Side-chain changes in a minibinder directed at a DUF4318 domain-containing protein

A tyrosine on a strand near the end of the target chain was the most distinctive residue of the site, lying where two helices of a 70-residue minibinder met the target surface. The target was a DUF4318 domain-containing protein from the Terrabacteria group. All structures and effects reported here were predicted rather than measured, and real binding may differ.

Target sequence: MTEPTYILIRESSNESGYTAHPFPTETSAYAAMDCMVESDTAAIETTYHLSPRVEQVSSYKTQLIFDTIIAESDMTVKITYSVYAIEK

Starting binder sequence: SNYKIILEEELIEAYEEIMKEVEEEVGEDASDEEILNALKRLYAEDDSGDEARKIVYTILIHYLEYELAQ

Structure prediction before any mutation:
């Protein structure tokens, strides 16, 4: 029986595509998620002068959520961080 | 080649569809490297706009790249 590999996926509702990051352990994947959330929060605060909300959607999925104006419309932006386990 | 993924329910169908397409391209006994190359081609050609398929491609491709680099 092999140990699973953990794939962290980051996706933003206002961007196309995903970034993906493999980790050998569950602990390292979730530590990386926490670091990404902190880094993205700081970037949002700098860019938009607001504090995003952090929601744990499930045990493996966290969202960073903020409201802004794009093309004169109110928009909700969500950045979703998910960890998936995979093995052969 | 069977992979064991902990997936959301909506991802399971996409996974099964994609792996069927891969097997049709490279055969049931293909190496991980052959499977990876097929996944990359199929992902690049996928114009469905299906988010579940994009997630599954991303998981599989990055998993296989990681494993093959070991």
């Amino acid at each position: 029986m092999t140990e699973p590999t953990y794939i962290l996926i980051r996706e933003s509702s206002n961007e196309s595509g995903y970034t993906a990051h493999p980790f050998p352990t569950e602990t390292s994947a979730y530590a990386a998620m926490d670091c990404m959330v902190e880094s993205d929060t700081a970037a949002i605060e700098t860019t938009y002068h607001l504090s995003p909300r952090v929601e744990q959607v499930s045990s493996y999925k966290t969202q960073l959520i903020f409201d802004t104006i794009i093309a004169e419309s109110d928009m909700t932006v969500k950045i979703t961080y998910s960890v998936y386990a995979i093995e052969k | 080649s069977n992979y064991k993924i902990i997936l959301e329910e909506e991802l399971i169908e996409a996974y099964e569809e994609i792996m069927k397409e891969v097997e049709e391209e490279v055969g049931e006994d293909a190496s991980d490297e052959e499977i990876l190359n097929a996944l990359k081609r199929l992902y690049a050609e996928d114009d469905s706009g299906d988010e579940a398929r994009k997630i599954v491609y991303t998981i599989l491709i990055h998993y296989l790249e990681y494993e093959l680099a070991q």

That tyrosine, target Y84, lay against binder L11 in the first helix and I59 in the third. The binder's short strand paired with target A85 and E87, while its third helix stretched from target Y18 to T5. Each step altered the incumbent, the best design so far. Below, residues belong to the binder unless assigned to the target.

The first step combined N2E and I6W. N2, in a loop, had only grazed target K88, and I6, in the strand, shared a backbone hydrogen bond with target A85. The variant came out ahead in the prediction and became the incumbent. W6 kept that bond and rested on target Y60 and Y84, E8 gained a hydrogen bond to target Y84, and E2 had no lasting partner. Better contact with the two tyrosines may have helped, although neither change was tested alone.

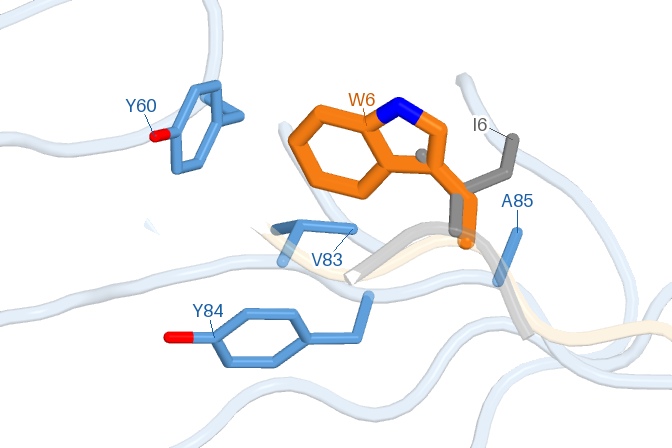
I6W beside target Y60, Y84 and A85, with the old side chain gray, the new one orange and target residues blue. Only one of the repeated predictions is pictured each time, with dashes for its possible hydrogen bonds; the text counts only contacts that most of the models share.

The second step made Y3L, at a loop residue lying against target I86 and K88, and E67H, at a third-helix residue that brushed target T5. Predicted binding was much weaker. H67 formed a hydrogen bond to target T5, but L3 no longer reached target I86, and W6 left both target tyrosines. The larger ring at position 3 may have helped to seat the strand.

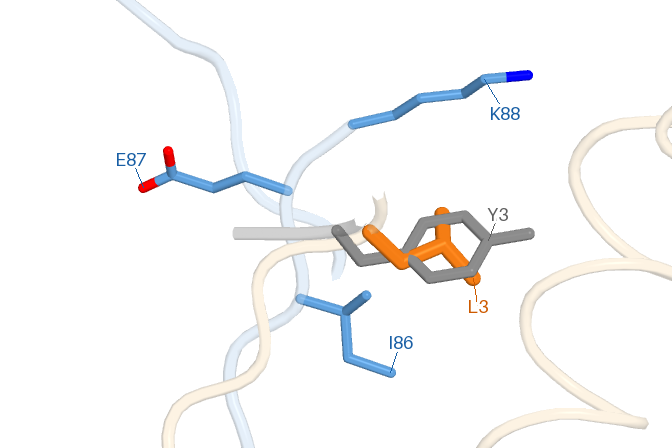
Y3L with target I86, E87 and K88.

In the third step, L7M replaced a loop leucine resting on target Y84, and L60A shortened a third-helix leucine that scarcely met target I86. The pair was predicted to be strongly deleterious. The binder could not be placed reliably, so any explanation is tentative, but a flexible methionine might fit the ring less well, and alanine might leave a cavity within the binder.

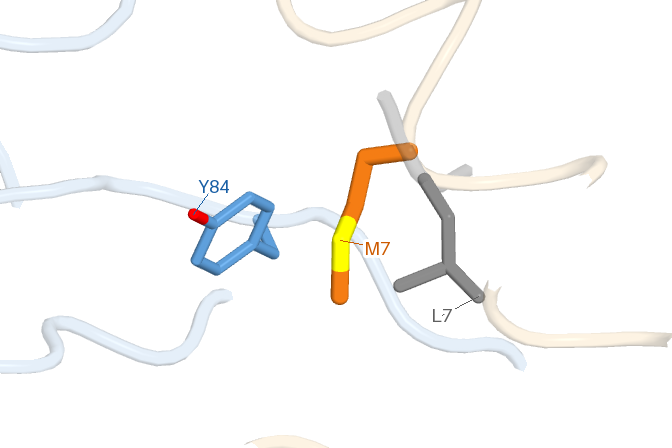
L7M beside target Y84.

The fourth step paired Y3F with W6L. Y3 had contacted target I86 and K88, while W6 covered target Y60 and Y84. Predicted affinity was far lower. F3 retained its packing and L6 its backbone bond, but position 6 lost both tyrosines and E8 lost its hydrogen bond to target Y84. Either those losses or the missing Y3 hydroxyl could have been responsible.

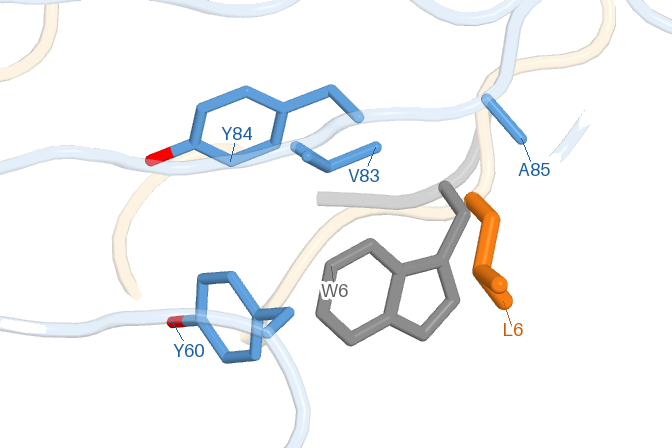
W6L with target Y60, Y84 and A85.

Next came D32I and K54E. D32, in the second helix, had formed a salt bridge with target K88, and K54, in the third, lay along target Y18. This variant fell far behind in the prediction, with no dependable placement on the target. Isoleucine cannot form a salt bridge, which offered one explanation, and the charge reversal at position 54 offered another.

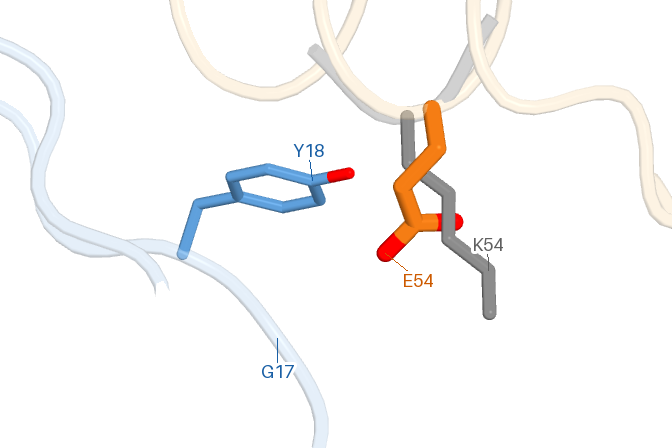
K54E near target G17 and Y18.

The sixth step introduced I5P, at a strand residue touching target I86, and I59S, at a helix residue touching target I9 and Y84. The changes were expected to reduce affinity greatly, and the arrangement of the complex became uncertain. Proline lacks a backbone amide hydrogen and tends to distort strands, while serine is small and polar for a hydrophobic patch, so either could have done harm.

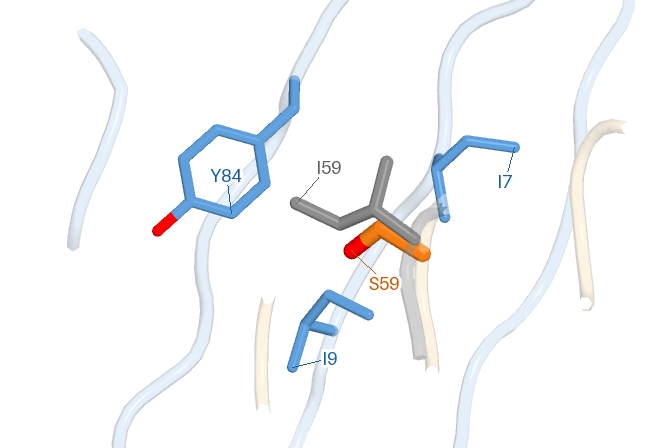
I59S overlaid on the earlier design's pose, with target I7, I9 and Y84.

In the seventh step, E8S accompanied K54E. The loop residue E8 had made hydrogen bonds to target Y60 and Y84 and a salt bridge to target K61, and K54 had leaned on target Y18. Predicted binding weakened sharply. E54 still met target Y18, but S8 held no stable contact, and W6 moved from the tyrosines toward target P4, A85 and E87. Serine probably lacked the reach and charge to sustain the network, though K54E may also have contributed.

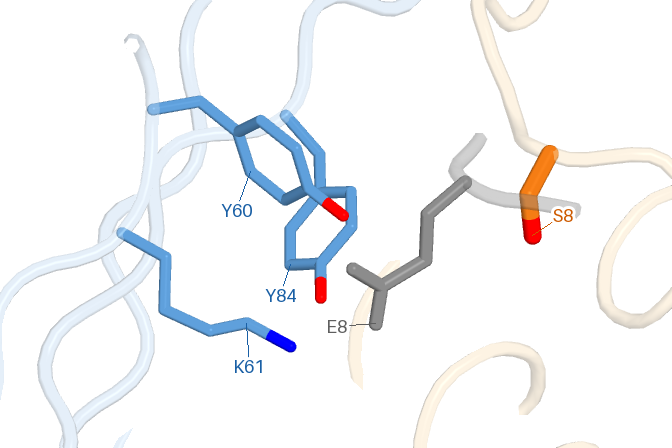
E8S with target Y60, K61 and Y84.

The eighth step made L11I, where leucine adjoined target Y84, and E67P, where glutamate skimmed target T5. Modelled affinity dropped steeply, and no trustworthy set of contacts emerged. Both β-branched isoleucine and, especially, proline are poorer helix formers than the residues they replaced, which may have mattered.

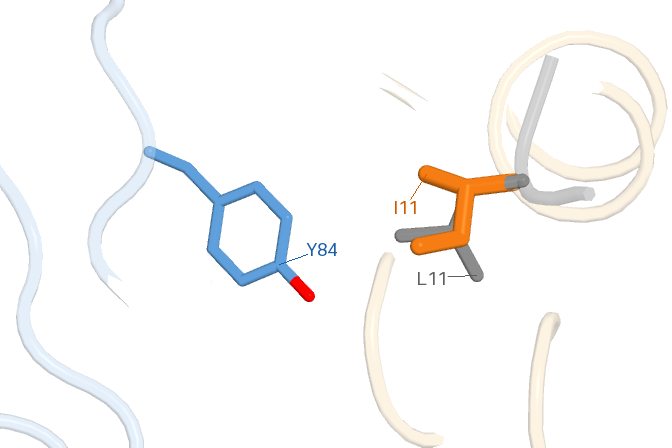
L11I overlaid on the earlier design's pose, with target Y84.

The ninth step, E8F with K54W, replaced the glutamate linking target Y60, K61 and Y84 and the lysine beside target Y18. It was predicted to be highly deleterious. The binder's position was left unresolved, but phenylalanine could supply none of the glutamate's polar bonds, and both new rings may have been hard to accommodate.

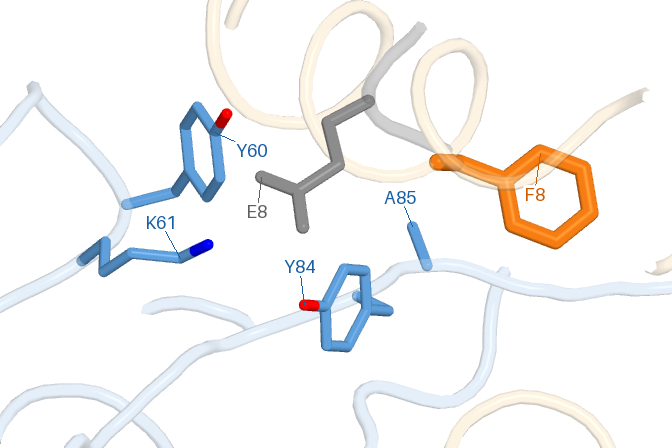
E8F overlaid on the earlier design's pose, with target Y60, K61 and Y84.

In the tenth step, W6I restored the original residue in place of the tryptophan on target Y60 and Y84, and I55L altered a third-helix contact with target Y18. Predicted affinity was higher, and both changes were carried forward. L55 reached target I9 as well as Y18, Y63 gained target I7, and I6 only brushed target Y84 and A85. Leucine, branching farther from the backbone, seemed to span its site better. The tryptophan was evidently dispensable in this setting.

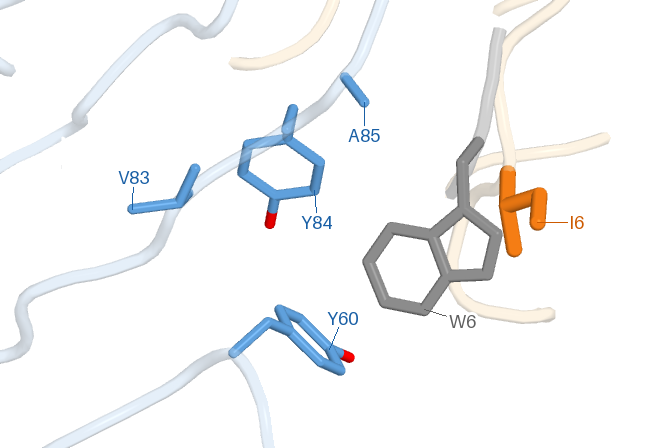
W6I with target Y60, Y84 and A85.

The eleventh step made T58V and H62T in the third helix. T58 had lightly touched target I9, Y18 and A20, and H62 had rested on target A20. The pair was expected to enhance affinity and gave the new incumbent. V58 settled against target Y18 and T62 against target I7, A20 and P22, although Y63 lost target I7. Compact, branched side chains probably suited this largely nonpolar face, but their separate contributions were unknown.

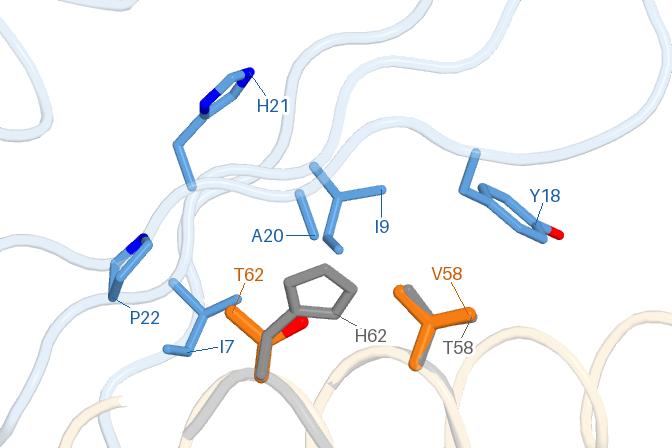
H62T and T58V with target I7, Y18, A20 and P22.

The twelfth step joined E51R to L55I. E51, in the third helix, had a hydrogen bond to target Y18, and L55 spanned target I9 and Y18. The result was predicted to be neutral, so the incumbent stayed. R51 formed a salt bridge with target E11 but approached the like charge of target K61, while I55 lost target I9 and V58 lost target Y18. Gains and losses plausibly cancelled.

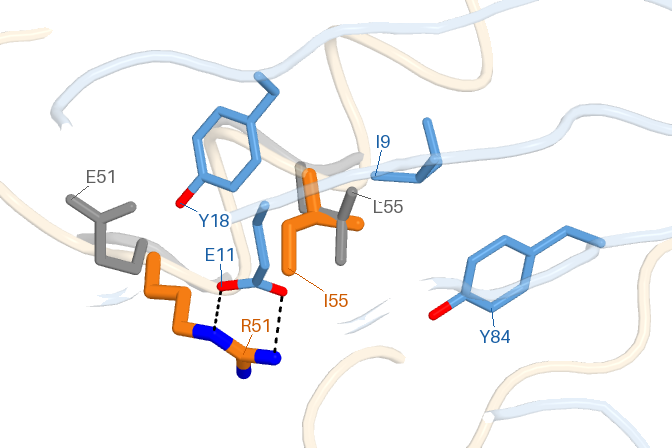
L55I and E51R with target I9, E11, Y18 and Y84.

T62V and Y63Q followed. T62 had contacted target I7, A20 and P22, while Y63 lay against target T5, I86 and E87 and bonded to the backbone of target K88. Computed binding was much weaker. V62 lost target A20, and Q63 met target T5 and I7 and bonded to the backbone of target I86. The D32 salt bridge and the contacts of E8 with target Y84 disappeared, suggesting that the broad ring had helped to hold the wider interface in place.

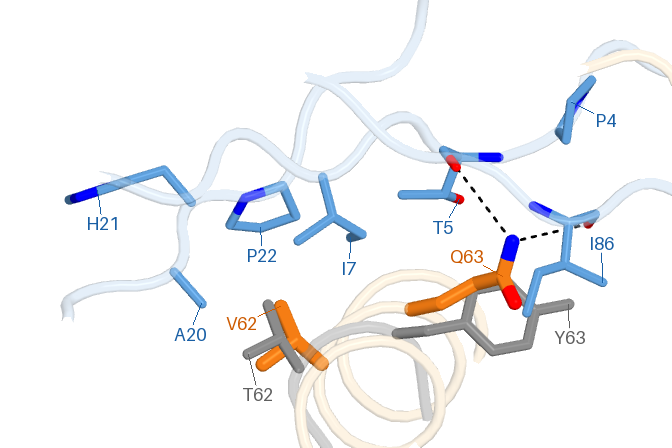
Y63Q and T62V with target T5, I7, A20, P22 and I86.

The fourteenth step made D32W, at the salt bridge to target K88, and L55K, at the contact with target I9 and Y18. The variant came out far behind in the prediction. K55 paired with target E11 and kept target Y18 but lost target I9. W32 found no consistent partner, and Y3 and Y63 also released target K88. The new salt bridge apparently could not offset these losses.

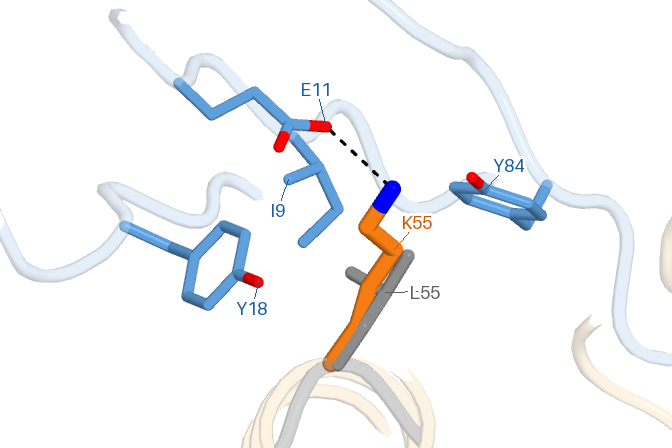
L55K with target I9, E11, Y18 and Y84.

In the fifteenth step, I6Y replaced a marginal contact with target Y84 and A85, and I59Y a firmer one with target I9 and Y84. Predicted affinity was essentially unchanged, and neither change was kept. Y6 made hydrogen bonds to target A85 and E87. Y59 lost target I9 but touched target I7, Y84, A85 and I86, bonding to the backbone of target A85. The added contacts did not explain the flat result.

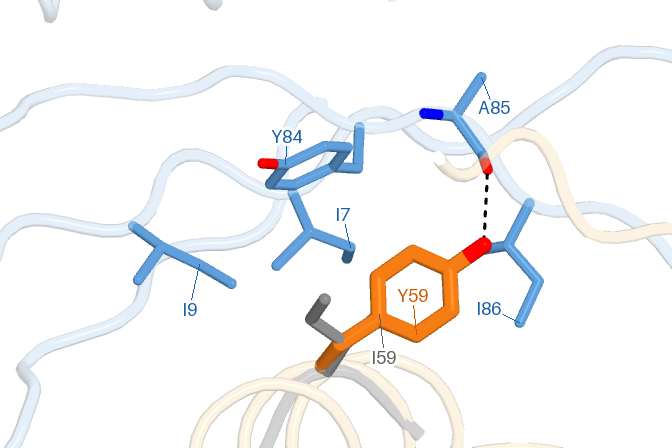
I59Y with target I7, I9, Y84, A85 and I86.

The sixteenth step combined L55Y with Y66F. L55 had lain on target I9 and Y18, and Y66, farther along the helix, on target T5 and P22. Predicted binding was weaker. F66 kept both contacts, whereas Y55 retained target I9 but exchanged target Y18 for target E11 and Y84. E51 came near the like charge of target E11, and E8 lost its hydrogen bond to target Y84. The bulkier residue at position 55 may have shifted the binder.

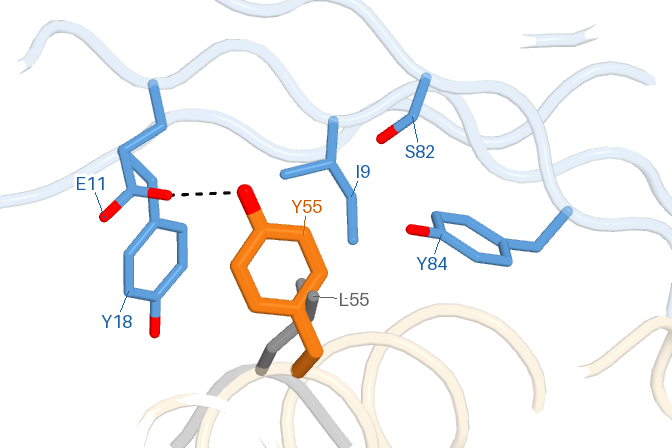
L55Y with target I9, E11, Y18 and Y84.

The best design overall was therefore the incumbent from the eleventh step, carrying N2E, I55L, T58V and H62T. It came out far ahead of the start in the prediction, with a confidently modelled interface.

Final binder sequence: SEYKIILEEELIEAYEEIMKEVEEEVGEDASDEEILNALKRLYAEDDSGDEARKLVYVILITYLEYELAQ

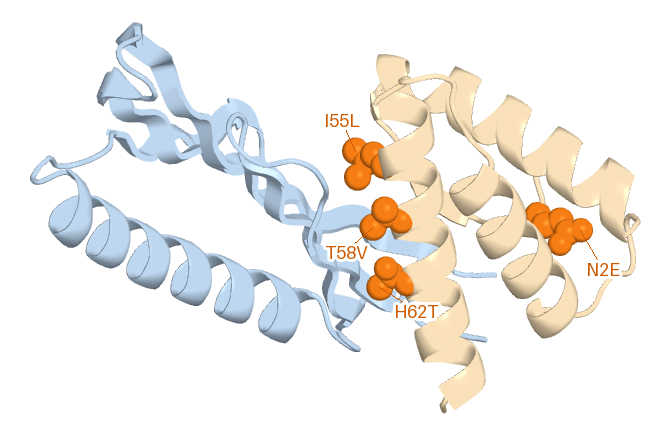
The whole final complex, with the target pale blue, the binder pale orange and side chains that differ from the start as orange spheres.

The predictions favored a binder that paired a short strand with the target's edge and laid a helix across its nonpolar face. On that helix they favored leucine at 55 between target I9 and Y18, compact valine and threonine at 58 and 62, a sizeable hydrophobic residue at 59, and tyrosines at 63 and 66 near target T5. Around target Y84 they favored L7, L11 and a glutamate at 8 that also reached target Y60 and K61. Near target I86 and K88 they favored Y3, I5 and an aspartate at 32. Because changes came in pairs, each preference remained an inference. With that caution, the predictions argued against removing the acidic residues at 8 and 32, replacing the tyrosines at 3 and 63, placing lysine or tyrosine at 55, and introducing proline into the strand or helix.